Client: An arginine stands among the largely hydrophobic strands of this site, on a DUF1934 domain-containing protein from Shimazuella.

The target sequence is: MLKTLYIKSTIHAVDGDHPEVIEQQFDAEFLQIEDEIQILYQEGEGEQISTVRIFSYENKMIILRNGPIRYQQTYVTGEPTLCKMELPGGQIEVVVKTHSYFRTSESISCQFTLEESNQMKLGDYQLELEWKL

The starting minibinder is: MNNDKNISFDFMALFFAAVIILIEAIKRGEKGVENLKIKLRALHDYMIKNLSRKGKKKLKRLLKKYEDYEFIKELLDIVEEKLKEE

The predicted pose of the binder on its target:
Amino acid sequence: MLKTLYIKSTIHAVDGDHPEVIEQQFDAEFLQIEDEIQILYQEGEGEQISTVRIFSYENKMIILRNGPIRYQQTYVTGEPTLCKMELPGGQIEVVVKTHSYFRTSESISCQFTLEESNQMKLGDYQLELEWKL
Amino acid sequence: MNNDKNISFDFMALFFAAVIILIEAIKRGEKGVENLKIKLRALHDYMIKNLSRKGKKKLKRLLKKYEDYEFIKELLDIVEEKLKEE
């Protein structure tokens, strides 16, 4: 079922004076099977196009990106997860520490920190998804 | 020319994280700085091709904070040149 997906991201980089806010809008396909919501959309154009698939559960979320750059990012409150980003030049790895995740019938909110090998904080992030027909 | 290309927020967040990782590696004299530069250049190439004009301005603002680092200045110059073309 096609719906309009709105994504607002707030990035608090280490040593940043002000947060960076990114707002995006996509036409996305939604599928719900029990407590699983899948959201599928395309980003970019031509040879640089990426497919993004989000698996949202009551207590966790997984974002898969497939294209010129590929990764899987998993958000589980209180449980550190590893994100490996595959690039033409090799991998970059970060740890995702999710502080809060909650979902309503029309929205997802997630707050997390990215760290390098659990030793260095790279920034704090807020991800807010909202959709409507 | 109107360019509505967008890139995922989590990709942007990961790029900013990679910049910080490189800067700290340089400060500490860690091994692997050249490999990090290769990876970061690949990310920067992707970002430049896919970011809107507004997104490129945000990228410029971040990179400008670290312009005292020669490699970051190189990336910044590329963004500034692209913004002039648009």
């Amino acid at each position: 079922m096609l719906k309009t997906l709105y994504i607002k991201s707030t990035i608090h980089a280490v040593d940043g004076d002000h947060p960076e806010v990114i707002e995006q809008q996509f036409d996305a396909e939604f599928l719900q099977i029990e407590d699983e919501i899948q959201i599928l959309y395309q980003e970019g154009e031509g040879e640089q196009i990426s497919t993004v698939r989000i698996f949202s559960y009551e207590n966790k979320m997984i974002i898969l990106r497939n294209g010129p750059i590929r990764y899987q990012q998993t958000y589980v409150t209180g449980e550190p997860t590893l994100c490996k980003m595959e690039l033409p030049g090799g991998q970059i790895e970060v740890v995702v520490k999710t502080h809060s995740y909650f979902r309503t019938s029309e929205s997802i909110s997630c707050q997390f920190t990215l760290e390098e090998s659990n030793q260095m904080k790279l920034g704090d992030y807020q991800l807010e998804l909202e959709w409507k027909l | 020319m109107n360019n509505d290309k967008n890139i995922s927020f989590d990709f942007m967040a990961l790029f900013f994280a990679a910049v910080i990782i490189l800067i700290e590696a340089i400060k500490r004299g860690e091994k692997g700085v050249e490999n990090l530069k290769i990876k970061l250049r690949a990310l920067h190439d992707y970002m430049i091709k896919n970011l809107s004009r507004k997104g490129k301005k945000k990228l410029k603002r971040l990179l400008k904070k670290y312009e005292d680092y020669e490699f970051i200045k190189e990336l910044l110059d590329i963004v500034e040149e692209k913004l002039k073309e648009e």

Consultant: Every structure and outcome here is a computed estimate, and none is measured. Each step changes the template, the best binder so far, and is compared with it.

Client: What do D10->E, A13->H, K54->E and K65->R do?

Consultant: D10 pairs with that arginine, target R65, and hydrogen-bonds to target Y71. A13 touches target Y125, K54 has no steady partner, and K65 skims the target's D15 loop. The set scores above the start and becomes the template. E10 keeps the polar bonds, while H13 hydrogen-bonds to target Q73 and adds contact with target F112 and L114. Fuller packing may help, though no change is isolated.

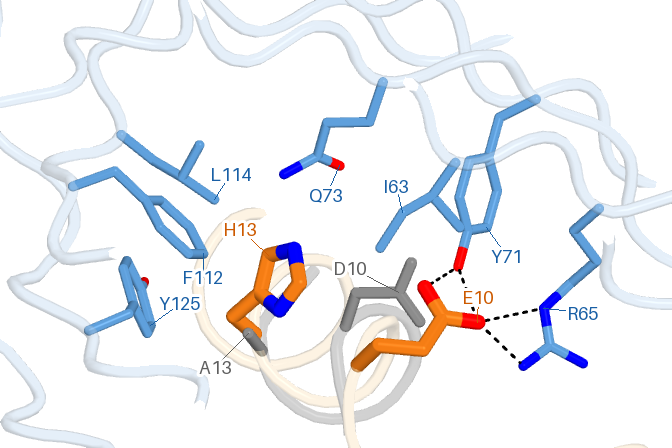
D10->E and A13->H near target R65, Y71, Q73 and Y125, with old side chains gray, new ones orange and target residues blue. Here and below, any dashes link polar atoms that lie close in one sampled model; the text counts only contacts that most of the models share.

Client: And F9->S, F11->Y, H13->V and Y66->M?

Consultant: On the target, F9 touches S9 and I22, F11 lies against R65 and Y71, H13 meets Q73, F112, L114 and Y125, and Y66 grazes V14. This ranks far lower, with no reliable placement of the binder. Removing the rings at 9 and 13 may leave too little to fill the site.

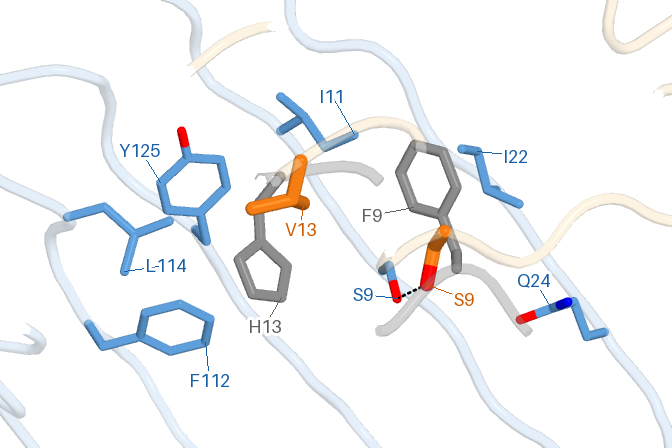
F9->S and H13->V near target S9, I22, F112 and Y125.

Client: What about H13->W alone, at the histidine bonded to target Q73?

Consultant: It comes out far behind in the prediction. Tryptophan reaches target M85 but loses the Q73 bond and the target F112 contact. The larger ring probably fits poorly.

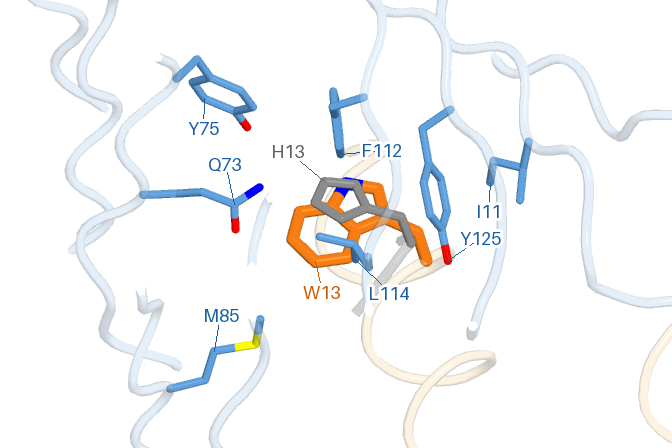
H13->W near target Q73, M85, F112 and Y125.

Client: How does K58->A fare?

Consultant: K58, in helix 3, touches target I22 and hydrogen-bonds to the backbone of target V21. Alanine is superior by the score and joins the template. It keeps the I22 contact, while binder H13 switches its bond from target Q73 to S9. A short side chain may let the binder settle better, though the contacts give no clear explanation.

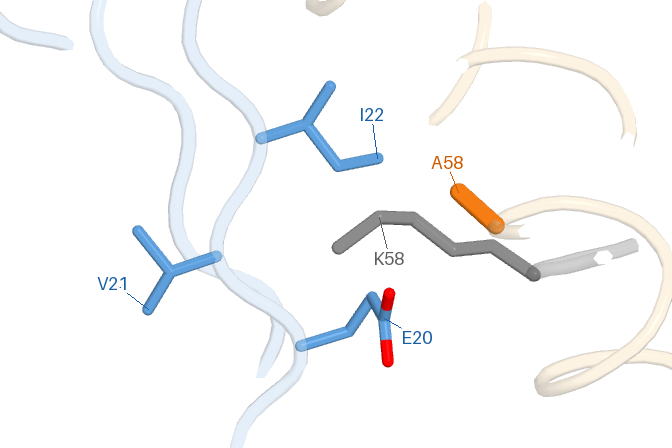
K58->A beside target E20, V21 and I22.

Client: What of N6->T, L14->D, A17->S and Y46->F?

Consultant: N6 touches target Q24, L14 sits among target Y71, C83 and M85, and A17 meets target L122. Y46 lies on target P68 and I69 and hydrogen-bonds to target Q48 and S50. The variant scores far below the template, and its pose is uncertain. Burying a charge at 14 is a likely cost, as is losing the tyrosine hydroxyl.

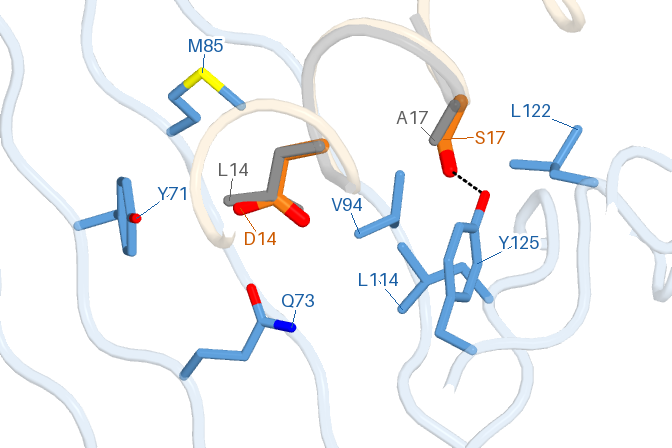
L14->D and A17->S near target Y71, M85 and L122.

Client: Suppose the changes are N6->Y, F16->V, Y46->E and R65->E.

Consultant: N6 and Y46 have those same partners. F16 touches target I11, A13 and Y125, and binder R65 hydrogen-bonds to the backbone of target H18. The result is far inferior by the score. E46 loses the tyrosine's hydrogen bonds, V16 misses target Y125, and binder E65 approaches target D17. Lost contacts and charge repulsion may both contribute.

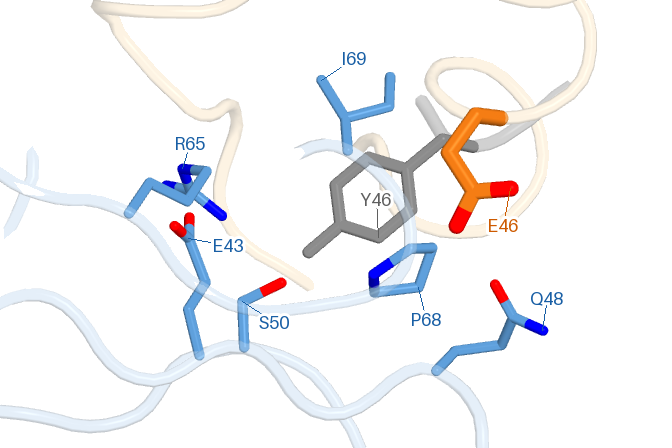
Y46->E near target Q48, S50, P68 and I69.

Client: How about K5->R, I7->L, F16->L and I20->L?

Consultant: K5 touches target E45, binder I7 bonds through its backbone to target Q24, F16 covers target I11, A13 and Y125, and I20 meets target L122. Together they rank far lower. R5 gains a salt bridge to target E45, and L7 and L20 keep their partners, but L16 retains only target A13. The missing aromatic surface may outweigh the new bridge.

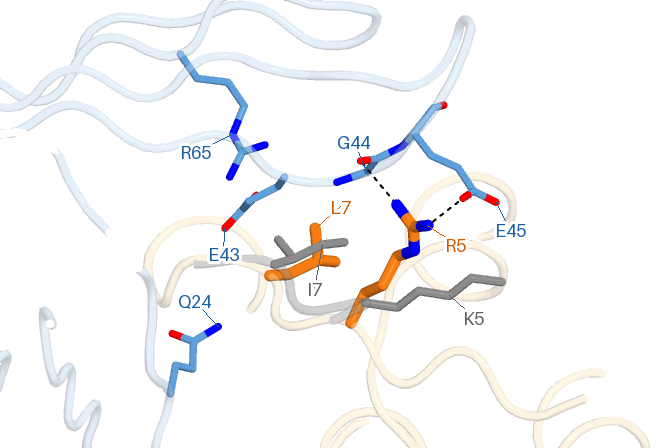
I7->L and K5->R near target Q24, E43 and E45.

Client: And N3->T, Y46->Q, A58->Q and R65->H?

Consultant: N3 touches target F26, Y46 spans target Q48, S50, P68 and I69, A58 meets target I22, and binder R65 reaches target A13 and H18. The prediction puts this far behind. Q46 keeps only a bond to target Q48, while T3 and H65 largely disengage. Q58 bonds to the target V21 backbone, which apparently cannot offset the lost packing.

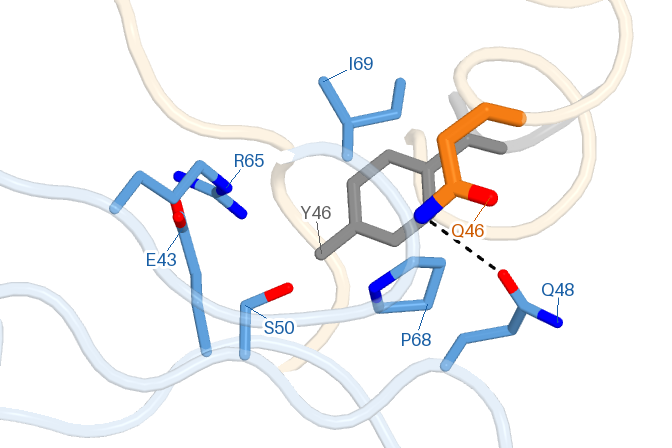
Y46->Q near target Q48, S50, P68 and I69.

Client: What happens with I7->R, F9->L, I38->S and N50->Q?

Consultant: Binder I7 and F9 both make backbone bonds to target Q24, and F9 also touches target S9. I38 grazes target G89, and N50 meets target G44. This scores below the template. R7 keeps its bond, but L9 loses its own and touches only target I22, while S38 and Q50 contribute little contact. Leucine may seat the start of helix 1 less well.

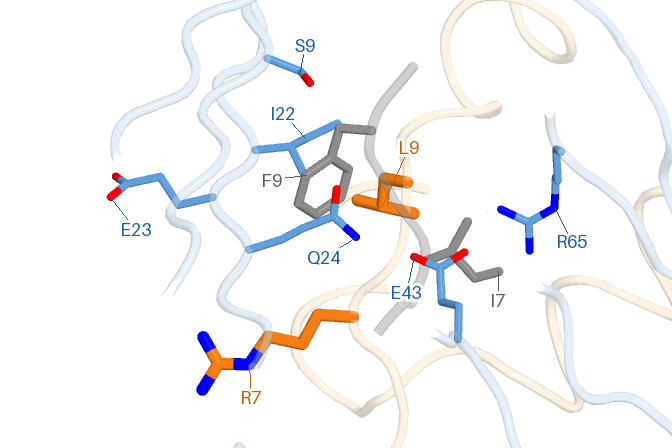
F9->L and I7->R near target S9, I22 and Q24.

Client: What about S8->L, F11->Q, R28->N and I38->E?

Consultant: S8 touches target Y41 and hydrogen-bonds to target E43, and F11 covers target R65, I69 and Y71. R28 and I38 only brush target M120 and G89, respectively. The combination ranks far lower. L8 loses the bonds and Q11 keeps only target R65, suggesting that a small polar residue and a ring suit these neighboring spots better.

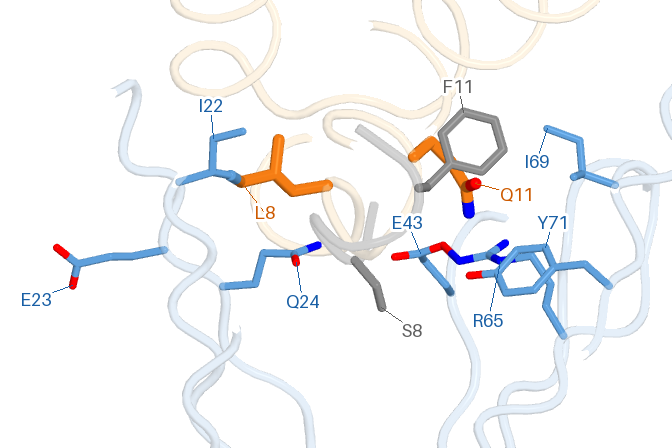
S8->L and F11->Q near target E43, R65, I69 and Y71, with the old binder laid onto the new pose.

Client: And N2->D, H13->A and E24->R?

Consultant: N2 skims target D27, H13 bonds to target S9 amid target I11, F112 and Y125, and E24 touches target M120. By the score, this is far inferior. R24 gains a salt bridge to target E116, but binder A13 keeps only target Y125, and binder E10 loses its bridge to target R65. Those central losses probably outweigh the gain at the edge.

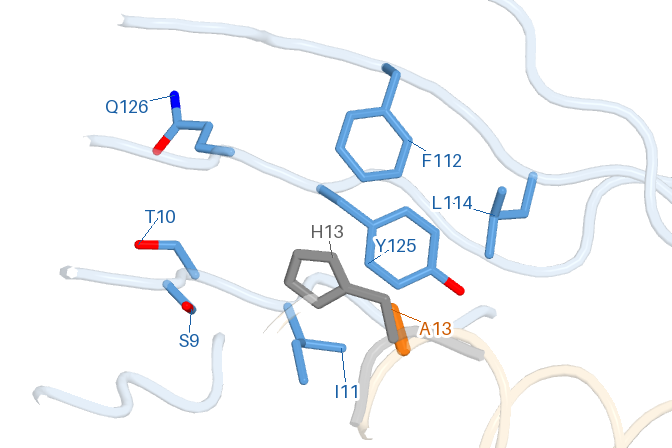
H13->A near target S9, I11, F112 and Y125.

Client: Where do N2->Q, S8->M, L14->M and R61->Y leave things?

Consultant: N2 grazes target D27, S8 meets target Y41 and E43, L14 touches target Y71, C83 and M85, and R61 pairs with target E20. The variant comes out far behind. M8 keeps only its backbone bond, M14 trades target Y71 for V94, and Y61 cannot form the salt bridge. Binder E10 also loses target R65, so a disrupted polar network is a plausible cause.

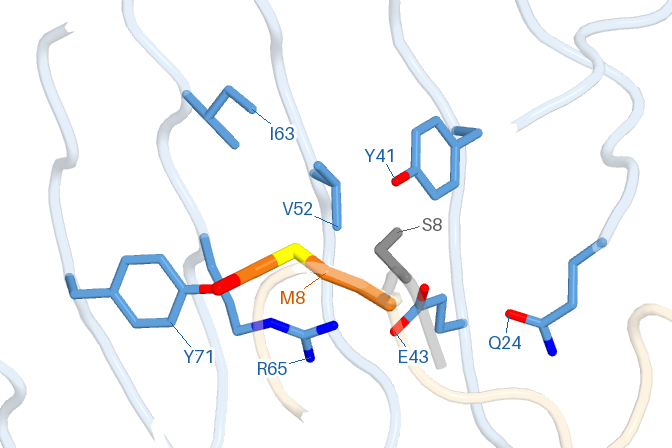
S8->M near target Y41, E43 and R65.

Client: What does I20->Q do, where isoleucine rests against target L122?

Consultant: It ranks lower. Glutamine still touches that leucine, but a polar amide is probably a poorer partner for it. Binder H13 also loses its bond to target S9.

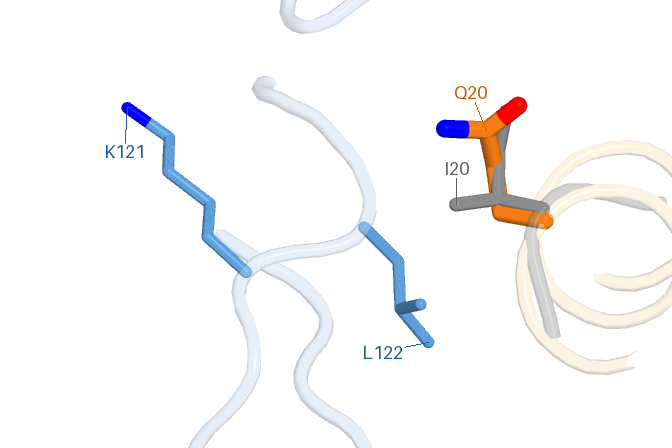
I20->Q beside target K121 and L122.

Client: How do A18->V, K27->R and G55->Q fare?

Consultant: A18 just reaches target I92, while K27 and G55 have no steady partners. These come out ahead in the prediction and enter the template. V18 rests against target I92, R27 forms a salt bridge with target D15, and Q55 brushes target I22 and Q24. Both the extra packing and the charge pair could help.

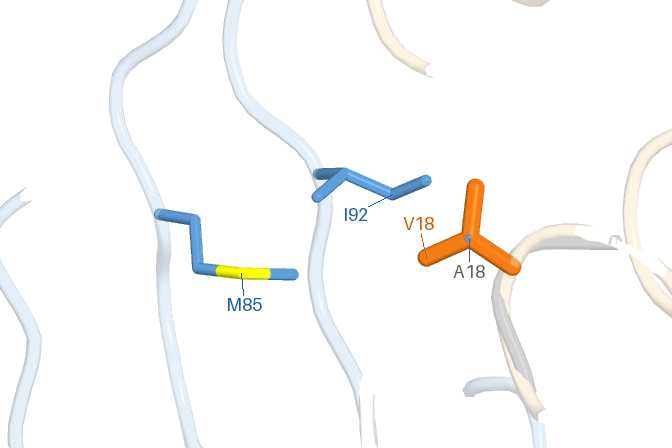
A18->V beside target M85 and I92.

Client: What of N6->F, I21->K, I38->K and K39->M?

Consultant: N6 now hydrogen-bonds to target Q24, I21 touches target I92, E116 and L122, and I38 meets target P88 and G89. K39 runs along the target's L87 to I92 turn, bonding to the Q91 backbone. The set scores far below the template. K21 gains a bridge to target E116, but F6 and M39 lose the hydrogen bonds and K38 disengages. A looser hold on the turn may be partly responsible.

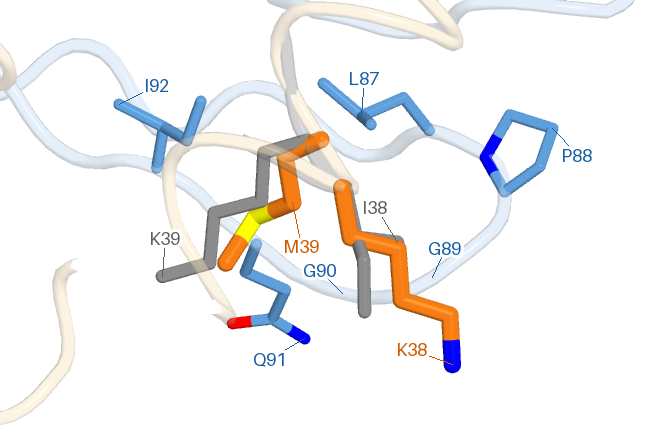
K39->M and I38->K near target L87, P88, G89 and Q91.

Client: And L43->M, at the leucine touching target I69 and L87?

Consultant: It ranks about level, so the template stays. Methionine keeps both partners and adds target M85, while a few contacts slip elsewhere. This spot seems to accept either hydrophobic side chain.

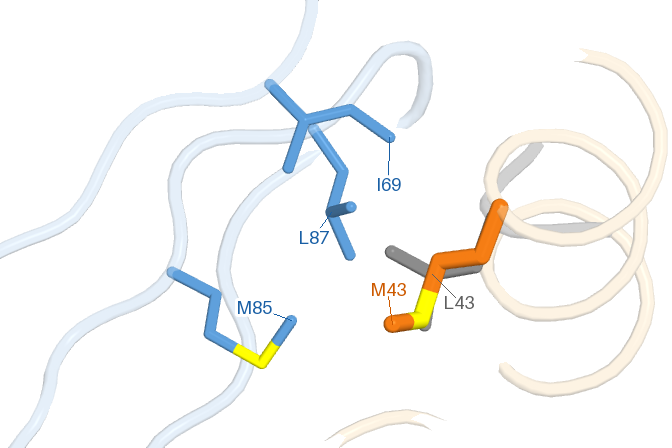
L43->M among target I69, M85 and L87.

Client: What does K39->M do alone?

Consultant: The lysine lies along target L87, G89, G90 and I92 and bonds to the target Q91 backbone. Methionine ranks far lower. It keeps most of the packing but loses that bond and the I92 contact. Lysine probably suits the turn because its carbon chain packs while its amine serves a backbone carbonyl.

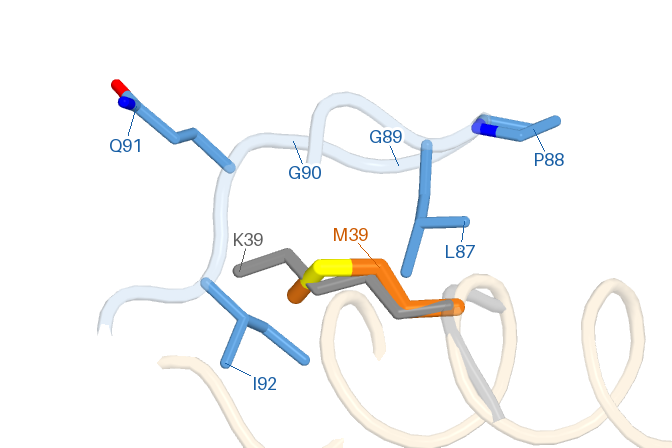
K39->M near target L87, G90, Q91 and I92.

Client: Which design is best overall?

Consultant: The template carrying D10->E, A13->H, A18->V, K27->R, K54->E, G55->Q, K58->A and K65->R. It scores far above the start, with a confidently predicted interface.

Its sequence is: MNNDKNISFEFMHLFFAVVIILIEAIRRGEKGVENLKIKLRALHDYMIKNLSREQKKALKRLLKRYEDYEFIKELLDIVEEKLKEE

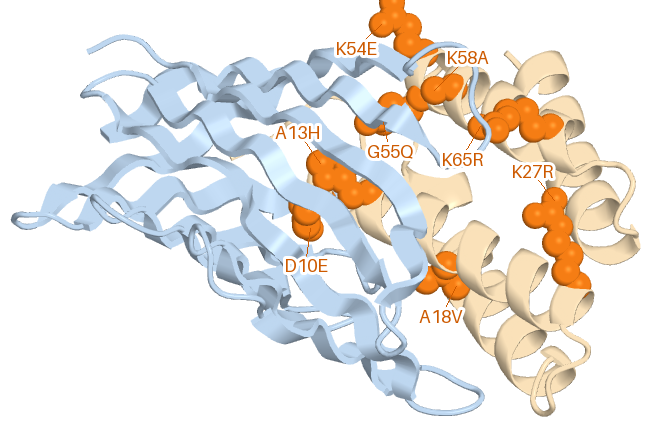
The whole final complex, with the target pale blue, the binder pale orange and side chains that differ from the start as orange spheres.

Client: So what does this target want from a binder?

Consultant: The predictions favor a largely hydrophobic helix 1 with well-placed polar groups. Single changes give the firmest evidence, favoring histidine over tryptophan at binder position 13, isoleucine over glutamine at 20, lysine over methionine at 39 and alanine over lysine at 58. Position 43 takes leucine or methionine.

Grouped changes suggest, less firmly, aromatic rings at binder positions 9, 11 and 16, serine at 8, an acid at 10 facing target R65, and hydrophobic residues at 14 and 18. They also favor tyrosine at 46 for both packing and hydrogen bonding, and arginines at 27 and 61 opposite target D15 and E20. The things to avoid appear to be charge in the hydrophobic patch around target M85, acids near the target's acidic D15 loop, and peripheral salt bridges gained at the expense of central packing.